Client: The target is cytochrome c oxidase assembly factor 6, from Saccharomycetaceae.

Target sequence: MGLFSFDGGKKESQPPNTRSQRKLCWESRDAFFQCLDKADILDAMDPKNSKSIKSHCKVENEKFEENCAHSWIKYFKEKRVIDFKREQTIKRIEQEAKQRERNQ

Starting binder: ERERQREAKRERERRAREFFREQREQARHRFGSLGKFLQDIKEEYEESSSKESKEDLLKEAKDALEDVKEDTKQFIELILLFLKNFKEEALANQ

This is the structural model for those sequences.
Amino acid sequence: MGLFSFDGGKKESQPPNTRSQRKLCWESRDAFFQCLDKADILDAMDPKNSKSIKSHCKVENEKFEENCAHSWIKYFKEKRVIDFKREQTIKRIEQEAKQRERNQ
Amino acid sequence: ERERQREAKRERERRAREFFREQREQARHRFGSLGKFLQDIKEEYEESSSKESKEDLLKEAKDALEDVKEDTKQFIELILLFLKNFKEEALANQ
């Protein structure tokens, strides 16, 4: 019956304010993604990047995974890749338009 | 000359097919991610023992759906930007 009730857990020291927990998650996400930017790593879920992430962003990754629900972690990692690809496509289109204007 | 114009048209059409293939792939990844996220929220909701925790999980799901709504809007704007550029390129090659 109470297999999923853990009110006696260690988390009673956590603030009851859910907004503070979301803020910590988002701040940890931003720090991790900034570290990925500096290390020139785009896709944090690609196994080819696992060694580089451990080498350059271990602390940031651990805090991100500690502070956010697993489903949010996965969502944010995938969103990063999609957002980057969208921005690259916009830049390519804008460069093509500029080239067309110069050839007039 | 007509051959040069036909070649340019084929190249524009090839790039358009490539662009839409890329957009379809990215959309598939985004919706797959959302689906998995919502399934995880559903499972946590069913396991939660408190009304406060359940309300927080519903707010998280709502926030994710609003984020996807904004991403969908940005996706549509990219499609429109591409189509505008495609039309202008076609006119410039006449």
């Amino acid at each position: 019956m109470g297999l999923f009730s853990f009110d006696g857990g260690k988390k009673e020291s956590q603030p009851p304010n859910t907004r503070s927990q979301r803020k910590l998650c988002w701040e940890s996400r931003d720090a991790f993604f900034q570290c990925l930017d500096k290390a020139d790593i785009l896709d944090a879920m690609d196994p080819k990047n696992s060694k580089s992430i451990k080498s350059h962003c271990k602390v940031e990754n651990e805090k991100f995974e500690e502070n956010c629900a697993h489903s949010w972690i996965k969502y944010f990692k995938e969103k990063r890749v999609i957002d980057f690809k969208r921005e690259q496509t916009i830049k390519r289109i804008e460069q093509e338009a500029k080239q067309r204007e110069r050839n007039q | 000359e007509r051959e040069r114009q036909r070649e340019a048209k084929r190249e524009r059409e090839r790039r358009a097919r490539e662009f839409f293939r890329e957009q379809r792939e990215q959309a598939r990844h985004r919706f797959g991610s959302l689906g998995k996220f919502l399934q995880d929220i559903k499972e946590e909701y069913e396991e939660s023992s408190s009304k406060e925790s359940k309300e927080d999980l519903l707010k998280e799901a709502k926030d994710a759906l609003e984020d996807v709504k904004e991403d969908t809007k940005q996706f549509i704007e990219l499609i429109l930007l591409f189509l505008k550029n495609f039309k202008e390129e076609a006119l410039a090659n006449q």

Consultant: Every gain, loss or tie discussed here, like every structure, is computed rather than measured.

Client: What does D56Q, in the binder's second helix, do in the first round?

Consultant: It ranks about level with the start, which remains the baseline. Aspartate rests against target loop residue T18, while the longer glutamine hydrogen-bonds to the backbone of neighboring N17, apparently an even trade.

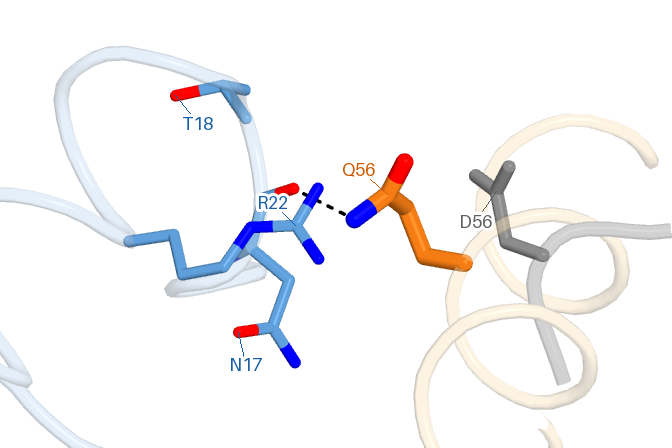
D56Q is shown with the old side chain gray, the new one orange, and target N17, T18 and R22 blue. Dashes in these pictures mark polar contacts in a single prediction; the text follows the consensus of the predictions, so the two can differ.

Client: And Q26L, in the first helix?

Consultant: By the model, binding is about as likely as before. Glutamine lies against target K85, whereas leucine only grazes I82 in a shifted pose, so it probably buries little of its greasy surface.

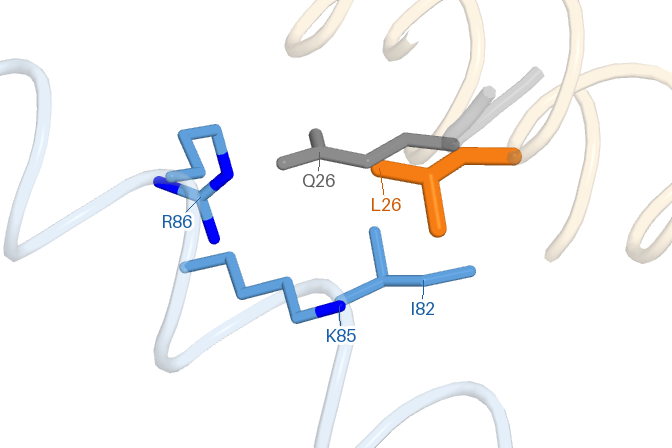
Q26L appears with target I82, K85 and R86.

Client: What about K51E and D67E together, in the second helix?

Consultant: The pair ties with the baseline. Position 51 has no lasting target contact either way. At 67, glutamate leaves target Y75 and K79 for W72, giving up a hydrogen bond to Y75 as the pose moves.

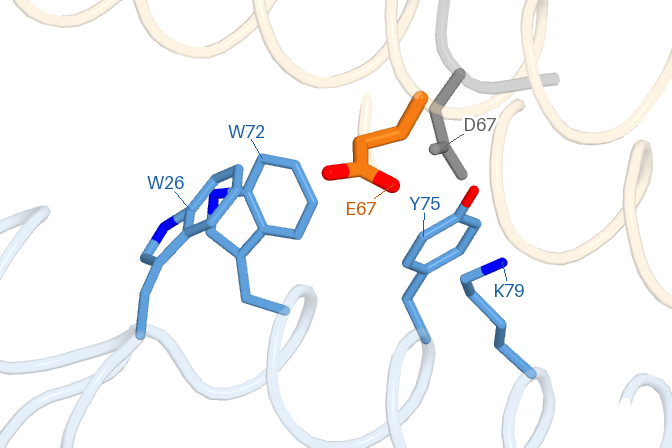
D67E is drawn with target W26, W72, Y75 and K79.

Client: How does E47D fare, in the first helix?

Consultant: Its rank is essentially unchanged. The side chain shortens but keeps its charge, and neither version engages the target steadily. The pose shifts, bringing binder K59 near the similarly positive target R19.

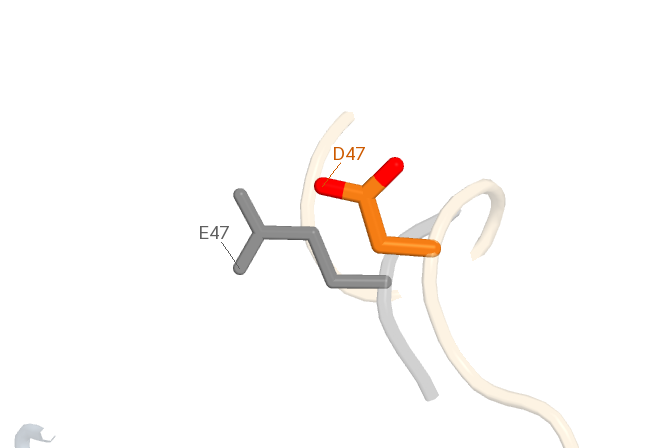
E47D is shown with the old binder laid onto the new pose and no target residue close enough to draw.

Client: Staying on that helix, what about R30W?

Consultant: It ranks much the same. Arginine forms a salt bridge with target D83 and touches I82, but sits near positive K79 and R86. Tryptophan exchanges all that for packing and a hydrogen bond with target Y75, while the pose shifts and binder D67 loses its own bond to that tyrosine.

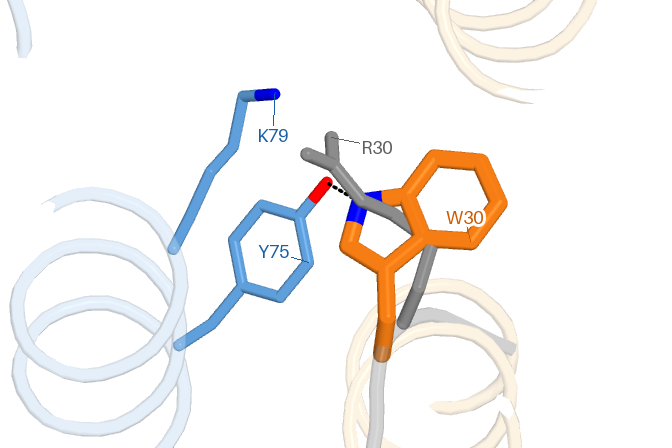
R30W appears with target Y75 and K79, the old binder laid onto the new pose.

Client: And Q23M, also in the first helix?

Consultant: That ranks worse, so the start stays the baseline. Both side chains merely brush target T89. The pose moves, but the contacts offer no clear explanation.

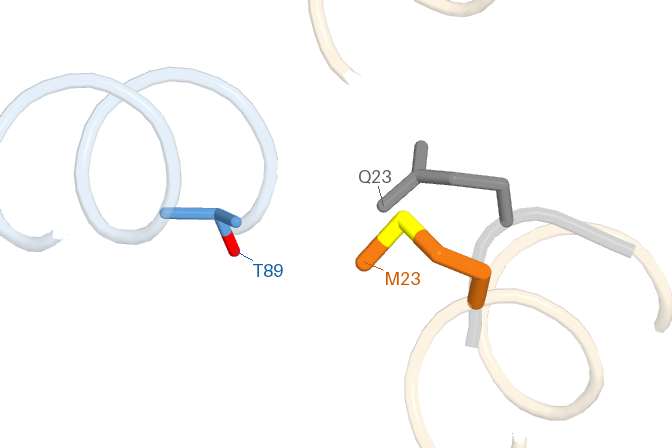
Q23M is drawn beside target T89.

Client: What happens with K59D, in the second helix?

Consultant: The design is more likely to bind, by the model, and becomes the baseline. Lysine hardly reaches target R22, whereas aspartate forms salt bridges with R19 and R22. The likely reason is that a negative charge complements these arginines where a positive one is repelled. Binder E60 also picks up contacts with target N17 and R22.

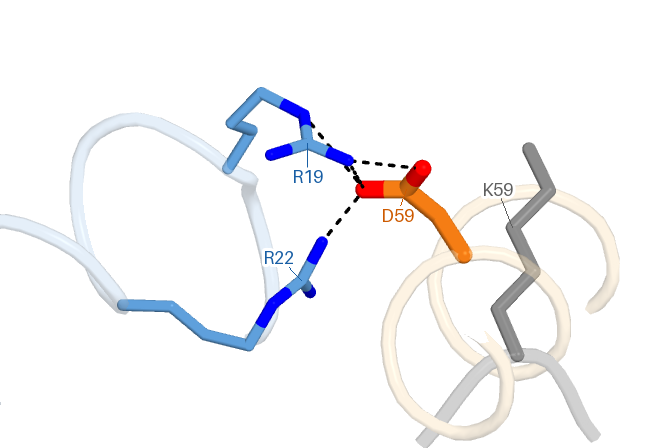
K59D is shown with target R19 and R22.

Client: With K59D carried forward, what does H29I do in the first helix?

Consultant: It makes no real difference to the rank and is set aside. Histidine skims target I82, while isoleucine leans on E78, a charged partner that may offer a hydrophobic side chain little.

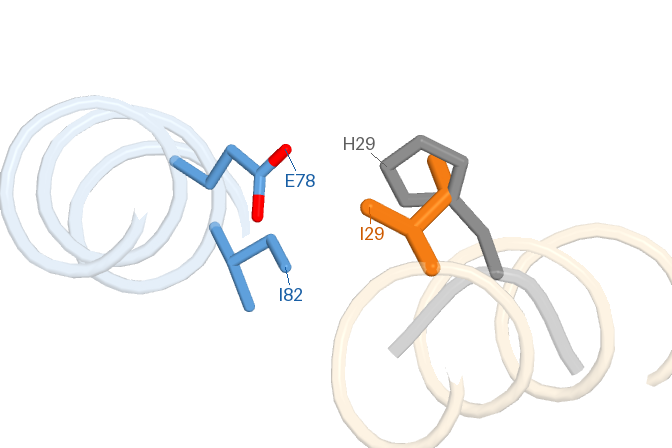
H29I appears with target E78 and I82.

Client: How about Q74E, in the second helix?

Consultant: By the model, it is less likely to bind. Glutamine hydrogen-bonds to target R86. Glutamate makes a salt bridge there, but also sits near negative target D83, and binder D71 loses its own bridge to R86. The added acid may simply crowd this spot with negative charge.

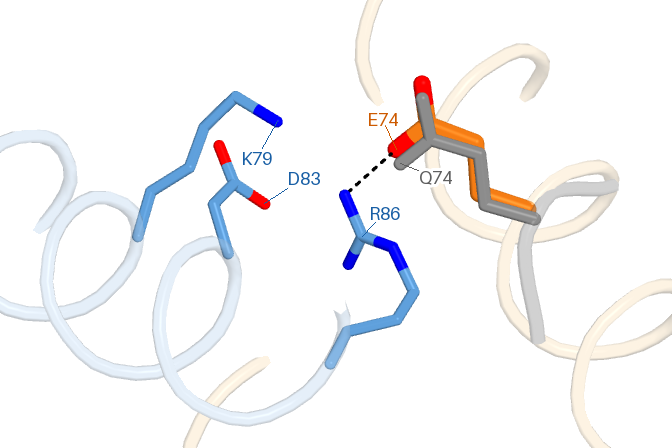
Q74E is drawn with target K79, D83 and R86.

Client: And E60P, on the same helix?

Consultant: This round ranks worse than the baseline. Proline still touches target R22 and W72 but loses glutamate's hydrogen bonds to N17 and W72, and binder A64 comes away from W72. Proline also lacks the backbone hydrogen that helices rely on, so local distortion is plausible.

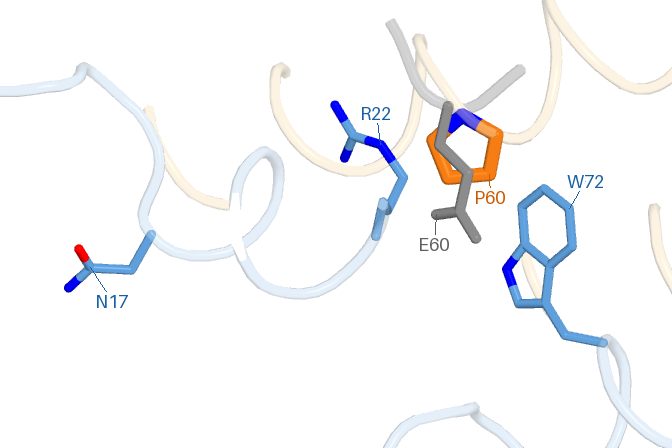
E60P is shown with target N17, R22 and W72.

Client: What if F37A in the first helix comes with N85S in the second?

Consultant: The ranking holds steady, and neither is kept. Of phenylalanine's target partners, S71, W72 and Y75, alanine retains only W72. Serine keeps asparagine's hydrogen bond to target R100 but loses I93 and E96. Contacts gained elsewhere, including binder S33 against target Y75, may compensate for the smaller side chains.

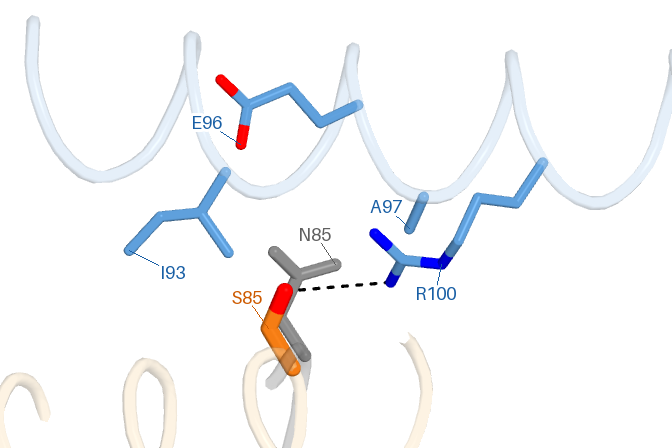
N85S appears with target I93, E96, A97 and R100.

Client: What does R30L do, in the first helix?

Consultant: It ranks far better and joins K59D in the baseline. Arginine hydrogen-bonds to target Y75 but holds its positive charge near K79. Leucine nestles against target Y75, E78, K79 and I82, presumably suiting the ring and hydrocarbon portions there without repulsion. Tryptophan also removes the charge yet only ties on the earlier baseline, so shape probably matters too.

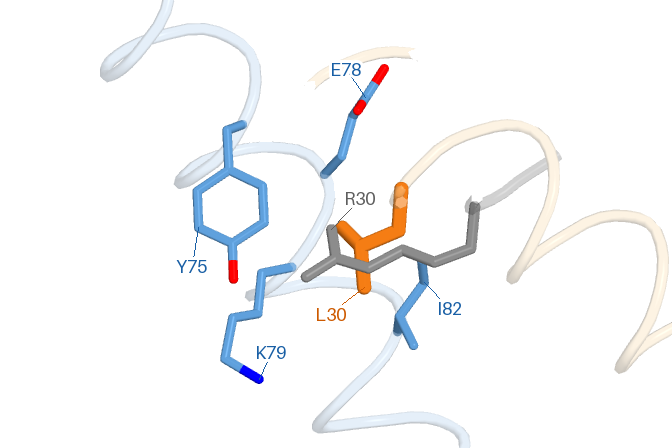
R30L is drawn with target Y75, E78, K79 and I82.

Client: And D40E, further along that helix?

Consultant: The model finds it no more or less likely to bind. Aspartate just grazes target S71, and the longer glutamate reaches it with a hydrogen bond. Such a bond may gain little over bonding to water.

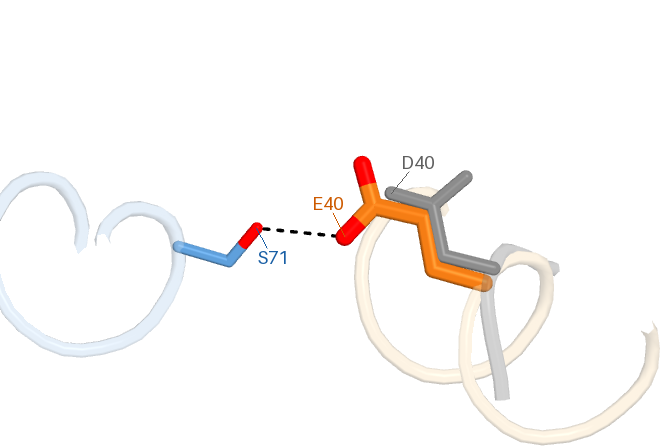
D40E is shown beside target S71.

Client: How do E44D in the first helix and E60Q in the second fare together?

Consultant: They come out about even with the baseline. Position 44 loses a faint touch on target P15. At 60, neutral glutamine stays against target R22 and hydrogen-bonds to N17 instead of W72.

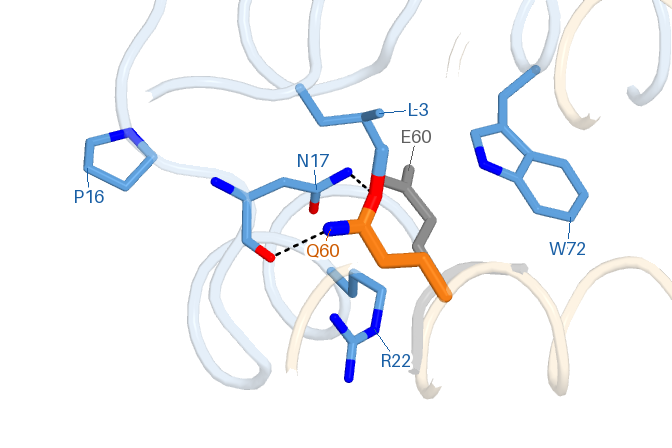
E60Q appears with target L3, P16, N17, R22 and W72.

Client: What about H29I with F37I, both in the first helix?

Consultant: Together they rank better, and both enter the baseline. Where histidine only brushes target E78, I29 lies against E78 and I82. I37 keeps phenylalanine's contacts with target S71 and W72 and adds Y75. They may extend the hydrophobic patch around binder L30. H29I alone ties before L30 is present, but neither change is isolated on this baseline, so the credit belongs to the pair.

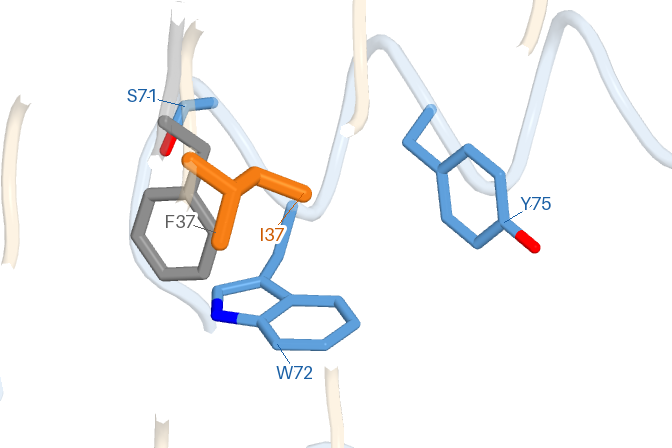
F37I is drawn with target S71, W72 and Y75.

Client: Back on the second helix, what does D56L do?

Consultant: It leaves the rank about where it is, so D56 stays. Aspartate touches target N17 and T18, and leucine only T18. With glutamine also tying earlier, this position seems tolerant.

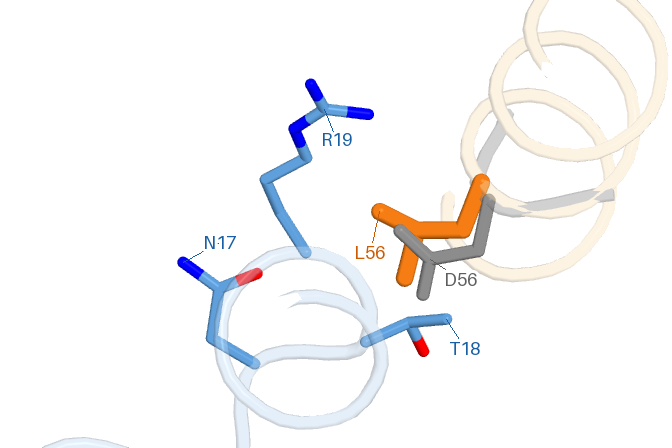
D56L is shown with target N17, T18 and R19.

Client: And E60G, on that helix too?

Consultant: It is about as likely to bind as the baseline, by the model. Glycine loses the hydrogen bonds to target N17 and W72 and scarcely meets R22 or W72. Those bonds therefore look dispensable, which suggests that proline's penalty comes from its effect on the backbone.

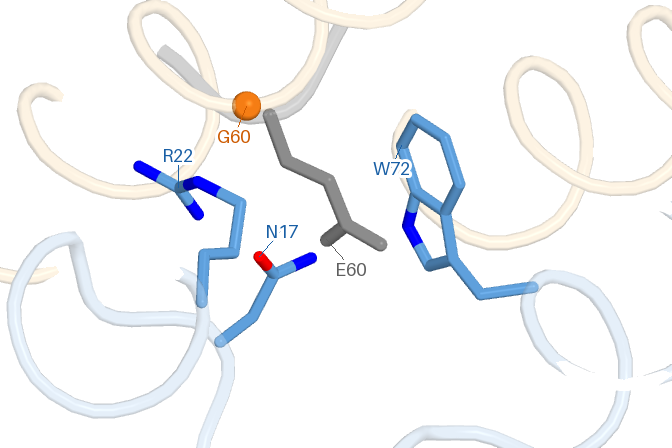
E60G appears with target N17, R22 and W72.

Client: Which design ranks best overall?

Consultant: The one carrying H29I, R30L, F37I and K59D. It ranks far better than the start, and its interface is predicted with confidence.

Its sequence: ERERQREAKRERERRAREFFREQREQARILFGSLGKILQDIKEEYEESSSKESKEDLLDEAKDALEDVKEDTKQFIELILLFLKNFKEEALANQ

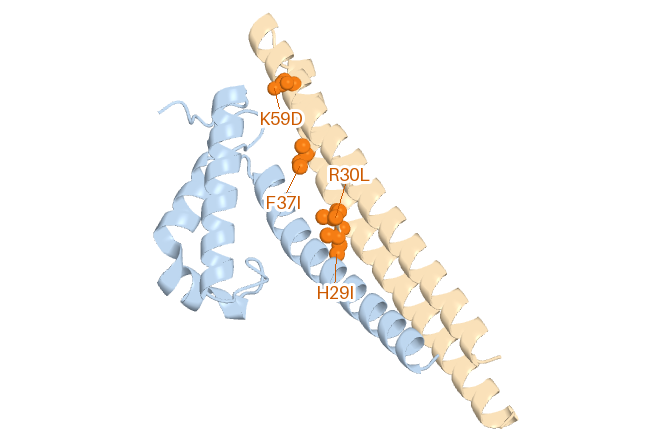
The whole final complex shows the target in pale blue and the binder in pale orange, with side chains that differ from the start as orange spheres.

Client: So what does this target want from a binder?

Consultant: The predictions favor branched hydrophobic side chains on the first helix, facing the target's stretch from S71 to I82. Leucine at 30 has the strongest support, followed by isoleucines at 29 and 37 as a pair. On the second helix, they favor aspartate at 59, which joins binder D63 opposite target R19 and R22.

The rest of the modelled interface is less explored. Binder D71 pairs with target K79, and neutral Q74 hydrogen-bonds to target K79 and R86. Binder F19, L78, L81 and F82 cover target T89, I90 and I93, while binder N85 and E88 meet target R100.

The predictions disfavor positive charge at binder positions 30 and 59, glutamate at 74, proline at 60 and, for unclear reasons, methionine at 23. They respond little to hydrogen bonds gained or lost at 40, 56 and 60, and more to close hydrophobic fit and charges that suit all their neighbors.